Mutating a minibinder against a Roseobacteraceae host attachment protein

The target was a host attachment protein from Roseobacteraceae, possibly a single domain of it. Its binding site lay mainly along two helical stretches that mixed nonpolar surface with charged and polar side chains.

Target sequence: MKPVVTWIVLANAREARVVAHHGPGKGLVELPEQRWRAEKAPQPRDRAGVGHSIAGPGIAAVEQSDAQLHIDTRFAQDIVRRLGRSLDAKHFERLVLVAGPHMLGLLRAHLTDRLRDVITGEIVKDLSTQPMDVLEARLGDVIAV

Starting binder, 67 residues: GYSEEDYERLIKKLKKKFLEKGFINENAEPEDILYIAFYLLELAPDYPDFSEEDKKLIKKLVKKLEQ

Co-folded model of the target and the binder:
């Protein structure tokens, strides 16, 4: 019987990486080619209004929040697209999502039905920058490491 | 508290807005929508079309999702 491969996606709004699990007691293996980064957020042209914005500070904050959320949305879509291709290529059979509330919401809002069908766990916390030993301890709640 | 009708109205309102803005697709679930709404309020507390009642309910519901 061949092992069931689970991919654990660790994401926040800036970056994502994948750790693979190949069966109970096998530990976790980071996949270095599955590391993704979001595009940079647009920089405000004039924060203090040296060029004096007609829109004013309150409208500028709303425009910046929309722009940031569009960037985050595109990153979530990119992650979902990459996961879909890897699922189609049979690189994994099960998926675990690990992300803080905002990024998890964006990822889930763009999942295909095929990806939803293989999700076996979720952790609502940004663990994307944590070392492997912390990840193994924390993921034991959702997967037999 | 809040009623189930209040919850349903909030989710429909947010879903419509986020579809129009391109932040979600048609398959987004209520908890996804709430997480996105909460983040948007953190970035811009004065974001238009959120009543004070909407903001309070969004925060309460997200807190319950996180435990």
């Amino acid at each position: 019987m061949k092992p069931v491969v689970t991919w654990i996606v660790l994401a926040n709004a800036r970056e994502a990486r994948v750790v693979a699990h190949h069966g109970p007691g096998k530990g976790l293996v980071e996949l270095p080619e599955q590391r993704w980064r979001a595009e940079k957020a647009p920089q405000p042209r004039d924060r203090a209004g040296v060029g004096h914005s007609i829109a004013g500070p309150g409208i500028a904050a709303v425009e910046q929040s929309d722009a940031q959320l569009h960037i985050d949305t595109r990153f979530a879509q990119d992650i979902v697209r990459r996961l879909g291709r890897s699922l189609d290529a049979k690189h994994f059979e099960r998926l675990v999502l690990v992300a803080g509330p905002h990024m998890l919401g964006l990822l889930r809002a763009h999942l295909t039905d095929r990806l939803r069908d293989v999700i076996t766990g979720e952790i609502v916390k940004d663990l994307s920058t944590q070392p492997m030993d912390v990840l193994e301890a924390r993921l034991g709640d959702v997967i037999a490491v | 508290g809040y009623s189930e009708e209040d919850y349903e109205r909030l989710i429909k309102k947010l879903k419509k807005k986020f579809l129009e803005k391109g932040f979600i697709n048609e398959n987004a679930e209520p908890e996804d929508i709430l997480y996105i709404a909460f983040y948007l309020l953190e970035l811009a507390p004065d974001y238009p079309d959120f009543s004070e009642e909407d903001k309070k309910l969004i925060k309460k519901l997200v807190k319950k999702l996180e435990q």

All structures and binding effects described here were computed, not measured.

One stretch of the target presented Val62, Ser65, Asp66, Leu69 and Asp72, and the other Pro101, His102, Gly105, Leu106, Arg108 and Ala109. The binder met them chiefly with its second helix and the loops on either side. Every mutation below was in the binder, and each trial was built on and compared with the running best, initially the starting design.

Trial 1 was Phe23Tyr+Ile36Ala. Phe23, in a loop, had rested against the target's Asp66, Leu69 and His70, and Ile36, in the second helix, against its Leu69, Gly105 and Leu106. Predicted affinity fell sharply, and the starting design stayed. The variant could not be placed reliably on the target. Shortening isoleucine to alanine probably removed useful nonpolar packing, although the added hydroxyl at position 23 may have contributed.

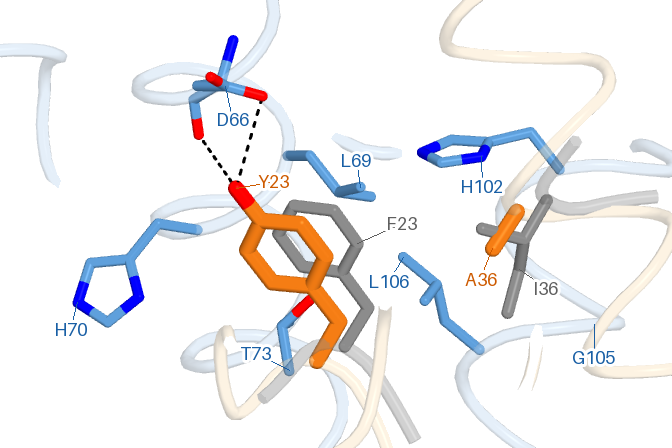
Phe23Tyr+Ile36Ala, with old side chains in gray, new ones in orange, and target residues including Leu69, His70 and Leu106 in blue. Throughout, dashed lines are the polar contacts of just the one model drawn; the text follows the consensus of the predictions, so the two can differ.

Trial 2 changed the second helix with Glu31Gln+Leu40Phe. Glu31 had formed a salt bridge with target Arg108, while Leu40 lay against target Ser65 and Leu69. The modelled interaction got weaker, and both mutations were dropped. Neutral Gln31 only grazed Arg108. Phe40 kept the leucine's partners, but binder Phe23 lost its packing on target Asp66, and binder Tyr47 its hydrogen bond to it. Either the missing charge or the bulkier ring could have been responsible.

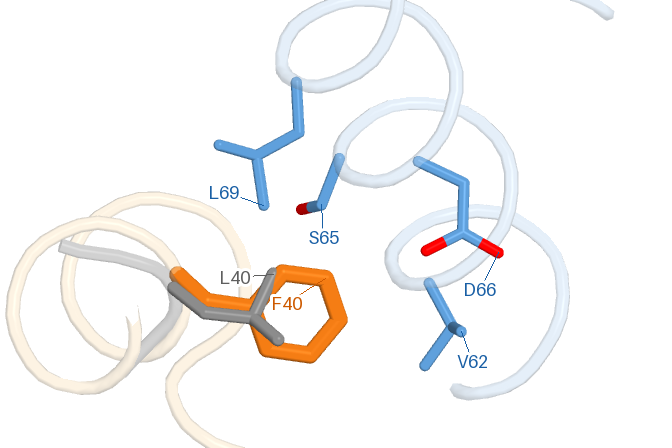
Leu40Phe beside target Val62, Ser65, Asp66 and Leu69.

In trial 3, Phe23Gly+Tyr47Asp replaced two loop aromatics. Phe23 had covered target Asp66, Leu69 and His70, and Tyr47 had touched target Val62 and hydrogen-bonded to Asp66. This was a far poorer predicted binder and was discarded. No dependable binding arrangement emerged. Removing both rings likely stripped away packing, and the new aspartate may have repelled Asp66.

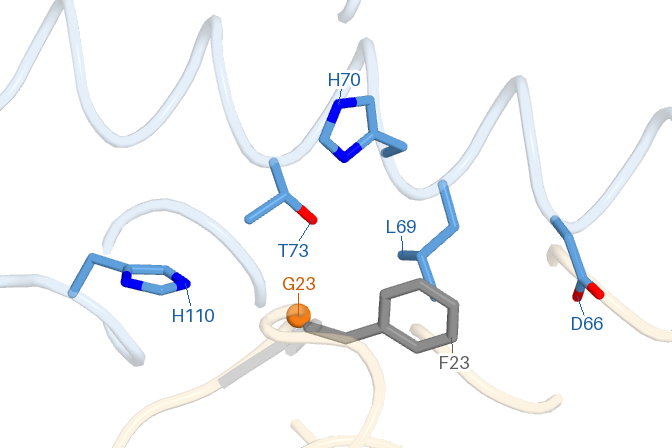
Phe23Gly with target Asp66, Leu69 and His70.

Trial 4 tested Glu31Ala+Leu43Phe in the second helix, where Glu31 paired with target Arg108 and Leu43 contacted target Ser65 and Gln68. Predicted affinity fell, leaving the running best unchanged. Ala31 hardly reached Arg108, and Phe43 packed only on Ser65. The lost salt bridge was a plausible cost, as was a rigid ring fitting less well than leucine.

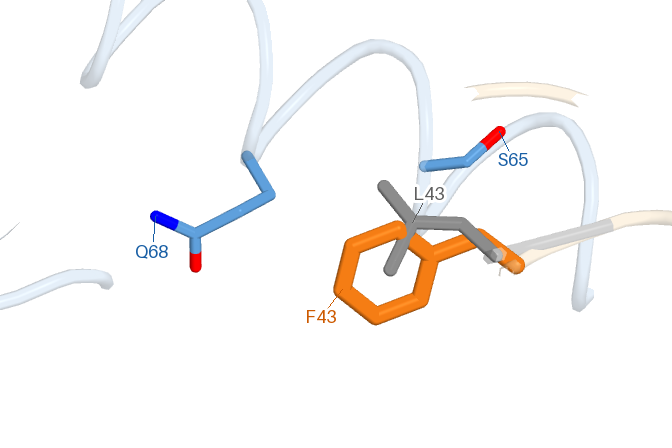
Leu43Phe next to target Ser65 and Gln68.

Trial 5 combined two loop mutations, Phe23Asp+Glu29Asn. Phe23 had sat on target Asp66, Leu69 and His70, whereas Glu29 only skimmed target Arg108 and Arg116. The modelled interaction got much weaker, and the pair was set aside. The binder's placement became uncertain. Asp23 was the likelier cause, since it put a small, negative side chain where a ring had met a leucine and another aspartate.

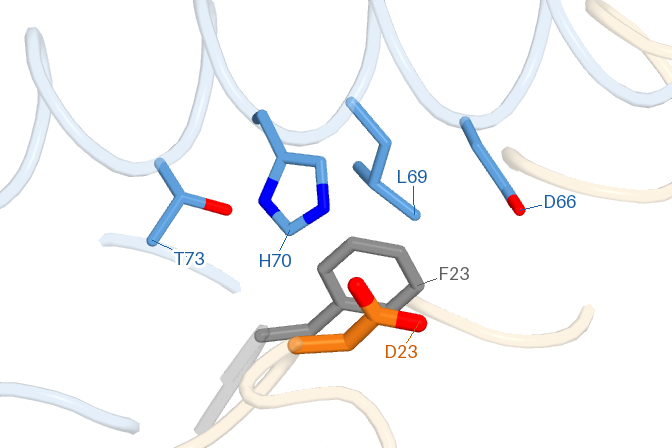
Phe23Asp, with the variant laid onto the earlier design's pose, near target Asp66, Leu69 and His70.

Trial 6 was Ile24Phe+Glu29Asp. Loop residue Ile24 had leaned on target Ala109, and Glu29 had been at the fringe of target Arg108 and Arg116. The result was a poorer predicted binder and was not kept. Asp29 gained a salt bridge to Arg108, but Phe24 merely brushed target Ala109 and His110, and binder Asp32 no longer packed against Ala109. The new charge pair apparently failed to repay the looser fit.

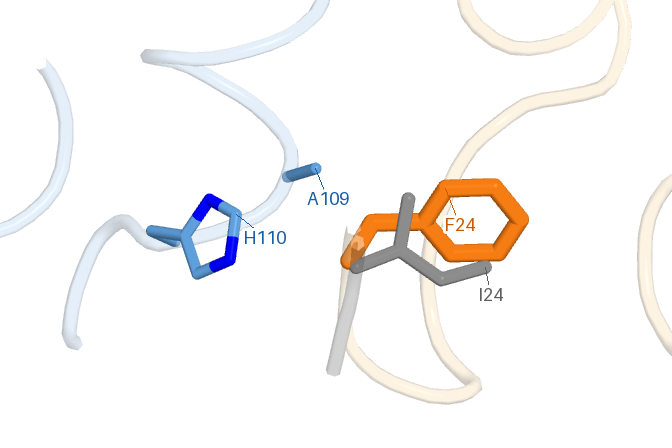
Ile24Phe alongside target Ala109 and His110.

Trial 7, Glu31Phe+Leu40Lys, altered the glutamate paired with target Arg108 and the leucine on target Ser65 and Leu69. Predicted affinity fell, so neither was retained. Phe31 found no lasting partner. Lys40 still touched Leu69, hydrogen-bonded to Ser65 and formed a salt bridge with target Asp66, but binder Tyr47 lost its hold on Asp66. The lysine may simply have displaced an existing interaction while the Arg108 bridge went unreplaced.

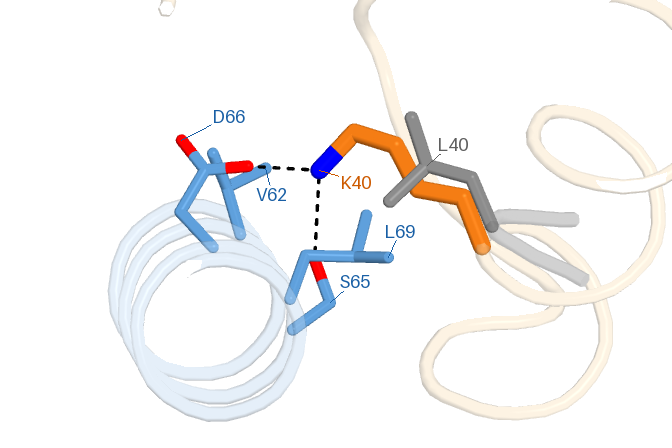
Leu40Lys among target Val62, Ser65, Asp66 and Leu69.

Trial 8 put Asp32Glu+Tyr39Pro into the second helix. Asp32 had nestled against target Gly105, Arg108 and Ala109, making a salt bridge with the arginine. Tyr39 had contacted target Leu69 and His102 and hydrogen-bonded to target Asp72. The modelled interaction got weaker, and the starting design remained. New contacts could not be assigned with confidence. Proline was the stronger suspect, because it lacks both the aromatic ring and the backbone hydrogen that helps hold a helix together.

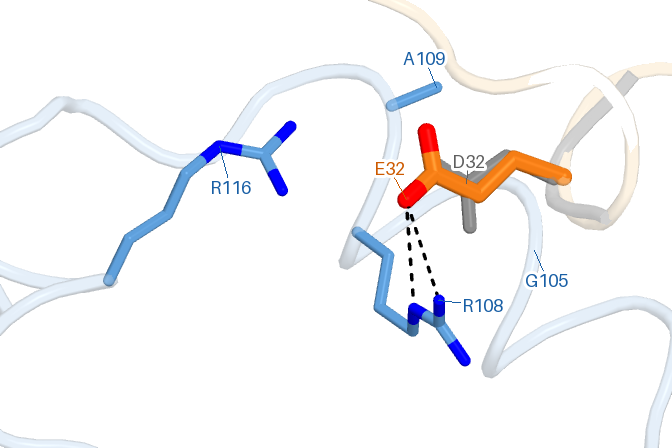
Asp32Glu with target Gly105, Arg108, Ala109 and Arg116.

Trial 9 made the loop mutations Asn25Asp+Ala28Met. Asn25 had hydrogen-bonded to the backbone of target Ala109, and Ala28 had packed against the same residue. Predicted affinity fell steeply, and the variant was dropped. It had no trustworthy bound position. Aspartate cannot normally donate a side-chain hydrogen bond as asparagine does, and methionine may have been too large for the alanine's space.

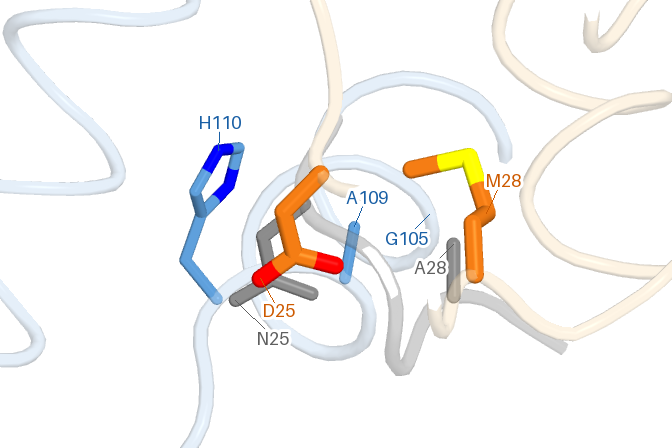
Asn25Asp+Ala28Met near target Gly105, Ala109 and His110.

Trial 10 was Ile24Val+Tyr35Ile. Ile24 had touched target Ala109, and Tyr35, in the second helix, had lain over target Pro101 and Gly105. A poorer predicted binder resulted, and the running best stood. Val24 preserved its contact, but Ile35 made only glancing ones, and binder Asp32 slipped off Gly105. Binder Glu42 gained a hydrogen bond to target His102, evidently too little to compensate. A broad ring probably suited the proline and glycine surface better than a branched side chain.

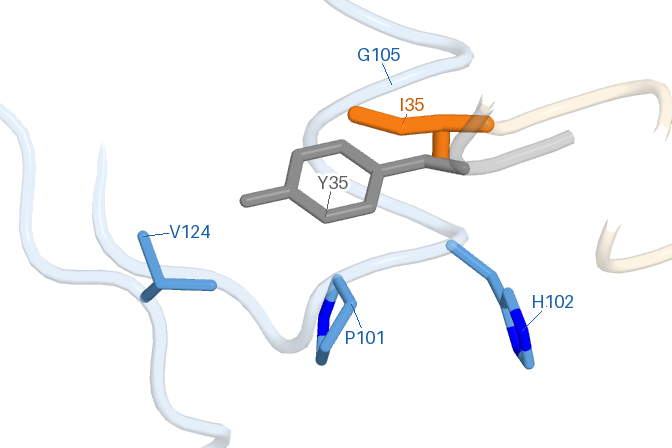
Tyr35Ile facing target Pro101, His102 and Gly105.

In trial 11, Asn25Ala+Ile36Ala changed the asparagine bonded to the backbone of target Ala109 and the isoleucine against target Leu69, Gly105 and Leu106. The modelled interaction became far weaker, and neither mutation was kept. The bound arrangement was again uncertain. Both lost hydrogen bonding and lost packing could explain this, and each position had already figured in a large fall, though never alone.

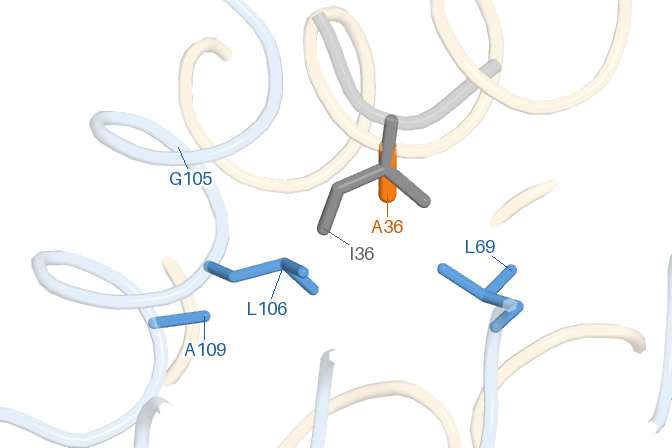
Ile36Ala with target Leu69, Gly105, Leu106 and Ala109.

Trial 12 tested Phe23Tyr+Ile24Met, at loop neighbours that had contacted target Asp66, Leu69 and His70, and target Ala109, respectively. Predicted affinity fell, and the starting design was retained. Tyr23 stayed on Leu69 and His70 and hydrogen-bonded to Asp66, and binder Asn25 gained contacts with target His110. However, Met24 scarcely met Ala109, and binder Ile36 lost target Gly105. Lost packing seemingly outweighed the new bonds. The milder fall than in trial 1 also suggested that Ile36Ala had done much of the damage there.

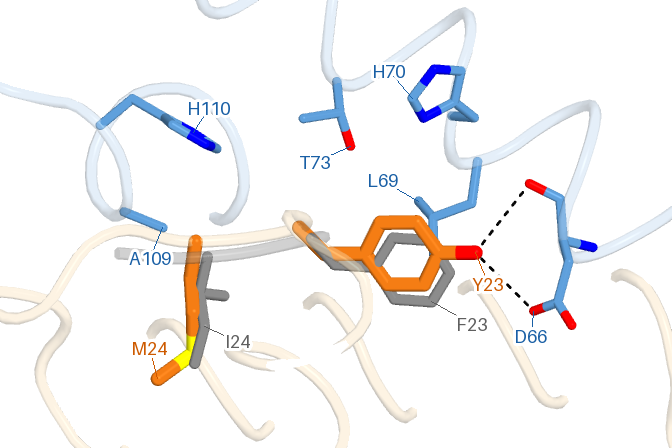
Phe23Tyr+Ile24Met beside target Asp66, Leu69, His70, Ala109 and His110.

Trial 13 was Ala44Asn+Glu66Met. Loop residue Ala44 had lightly touched target Ala61, Val62 and Ser65, and the binder's Glu66, in the third helix, had rested on target Pro101. Predicted affinity rose, and this variant became the running best. Asn44 remained as peripheral as the alanine, while Met66 kept Pro101 and also reached target Val124. A flexible nonpolar side chain plausibly suited those two nonpolar residues better than a charged one, though a contribution from Asn44 could not be excluded.

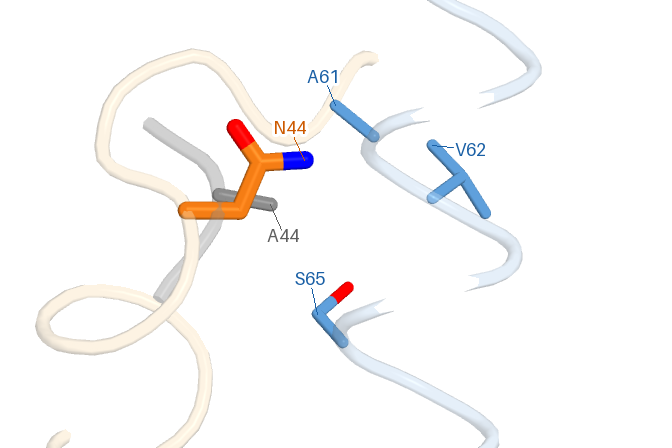
Ala44Asn near target Ala61, Val62 and Ser65.

Trial 14 introduced Glu29Gln+Phe38Glu. In the new running best, Glu29 formed a salt bridge with target Arg108, and Phe38, in the second helix, had no consistent target contact. The modelled interaction got much stronger, and both mutations were carried forward. Gln29 only grazed Arg108, while Glu38 hydrogen-bonded to target His102. Exchanging an unengaged ring for a polar partner to the histidine may have helped, as may reducing the crowd of acidic side chains around Arg108. The contacts alone did not explain so large a gain.

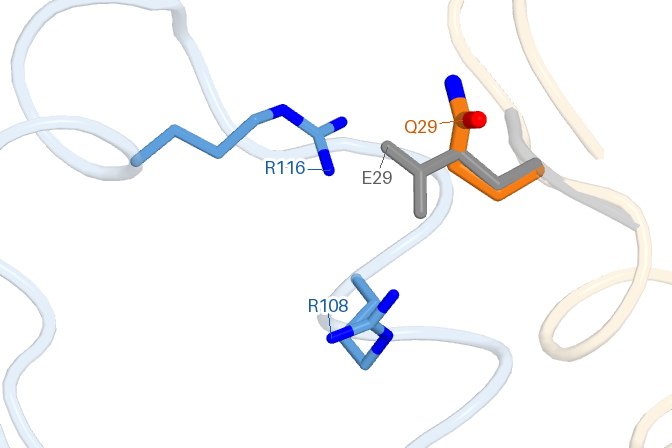
Glu29Gln with target Arg108 and Arg116.

Trial 15 tested Glu31Arg+Tyr39Arg. Glu31 had packed and paired with target Arg108, and Tyr39 had touched target Leu69, Asp72 and His102, hydrogen-bonding to the aspartate. Predicted affinity was about the same, so the running best stayed. Arg31 lay against the like-charged Arg108 but found a salt bridge with target Glu122. Arg39 kept only His102, and binder Glu38 lost its hydrogen bond there. The new bridge may have offset these losses, and neither hydrogen bond appeared indispensable.

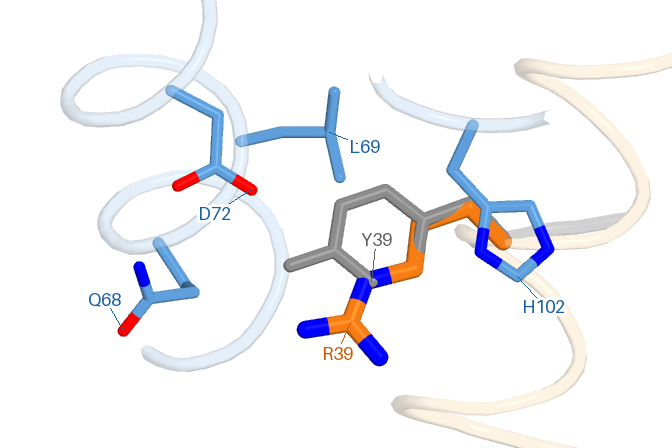
Tyr39Arg among target Gln68, Leu69, Asp72 and His102.

Trial 16 was Glu42Asp+Tyr47His. Glu42, in the second helix, had just brushed target His102, while Tyr47 lay against target Val62 and Asp66 and hydrogen-bonded to the latter. The modelled interaction was essentially unchanged, and the pair was not adopted. Asp42 packed against His102, and His47 preserved the Val62 contact and the hydrogen bond. Binder Ile36 and Leu40 regained contacts with target Leu69 and Ser65, respectively. Histidine, another ring able to donate a hydrogen bond, probably did much of the tyrosine's job.

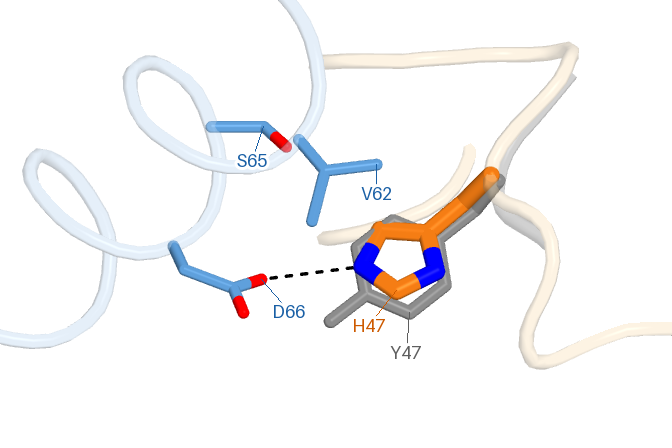
Tyr47His beside target Val62, Ser65 and Asp66.

Trial 17 combined Asp32Glu+Tyr35Thr. Asp32 had contacted target Gly105 and Ala109 and paired with target Arg108, and Tyr35 had covered target Pro101 and Gly105. The variant was a poorer predicted binder and was discarded. Glu32 reproduced the aspartate's contacts, but Thr35 made only faint ones, and packing loosened at binder Ile24, Glu31 and Ile36. As in trial 10, losing the ring at position 35 was the likely cause.

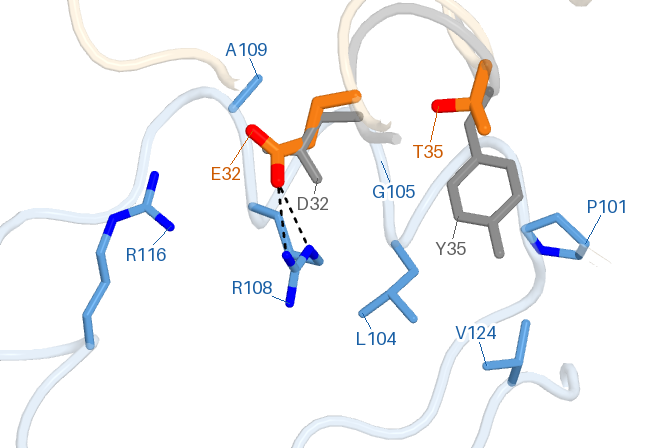
Asp32Glu+Tyr35Thr with target Pro101, Gly105, Arg108 and Ala109.

The best design overall came from trial 14. It carried Glu29Gln+Phe38Glu+Ala44Asn+Glu66Met and was a far better predicted binder than the start, with a confidently modelled interface.

Final sequence: GYSEEDYERLIKKLKKKFLEKGFINENAQPEDILYIAEYLLELNPDYPDFSEEDKKLIKKLVKKLMQ

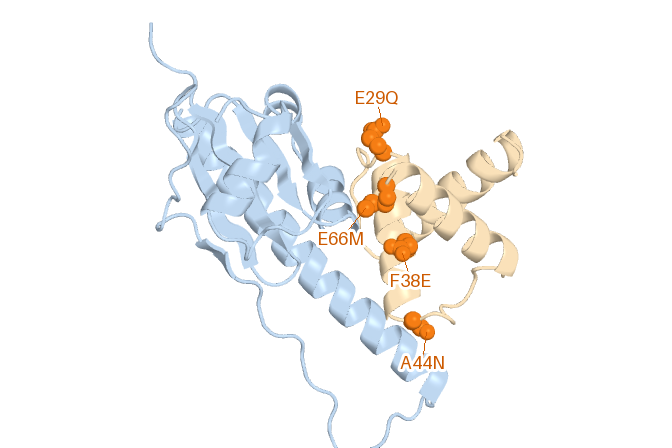
The whole final complex, with the target in pale blue, the binder in pale orange, and side chains that differ from the start as orange spheres.

Because mutations came in pairs, what this target wanted at each position remained an inference. The predictions favored a nonpolar core, with the binder's aromatic Phe23 on target Leu69 and His70, Ile36 on target Gly105 and Leu106, a broad ring at 35 over target Pro101 and Gly105, and leucines at 40 and 43. Around target Ala109, they favored a branched side chain at binder position 24, a hydrogen-bond donor at 25 and a small residue at 28.

Beyond that core, the predictions favored acidic residues at binder positions 31 and 32 facing target Arg108, and tyrosines at 39 and 47 facing target Asp72 and Asp66, although arginines at 31 and 39 together, or histidine at 47, were tolerated. The gains came with methionine at 66 reaching target Val124, alongside Asn44, and glutamate at 38 meeting target His102, alongside Gln29. The predictions argued against shrinking binder residues 23, 35 or 36, leaving 31 uncharged, placing proline in the second helix, or adding polar bonds at the expense of existing packing.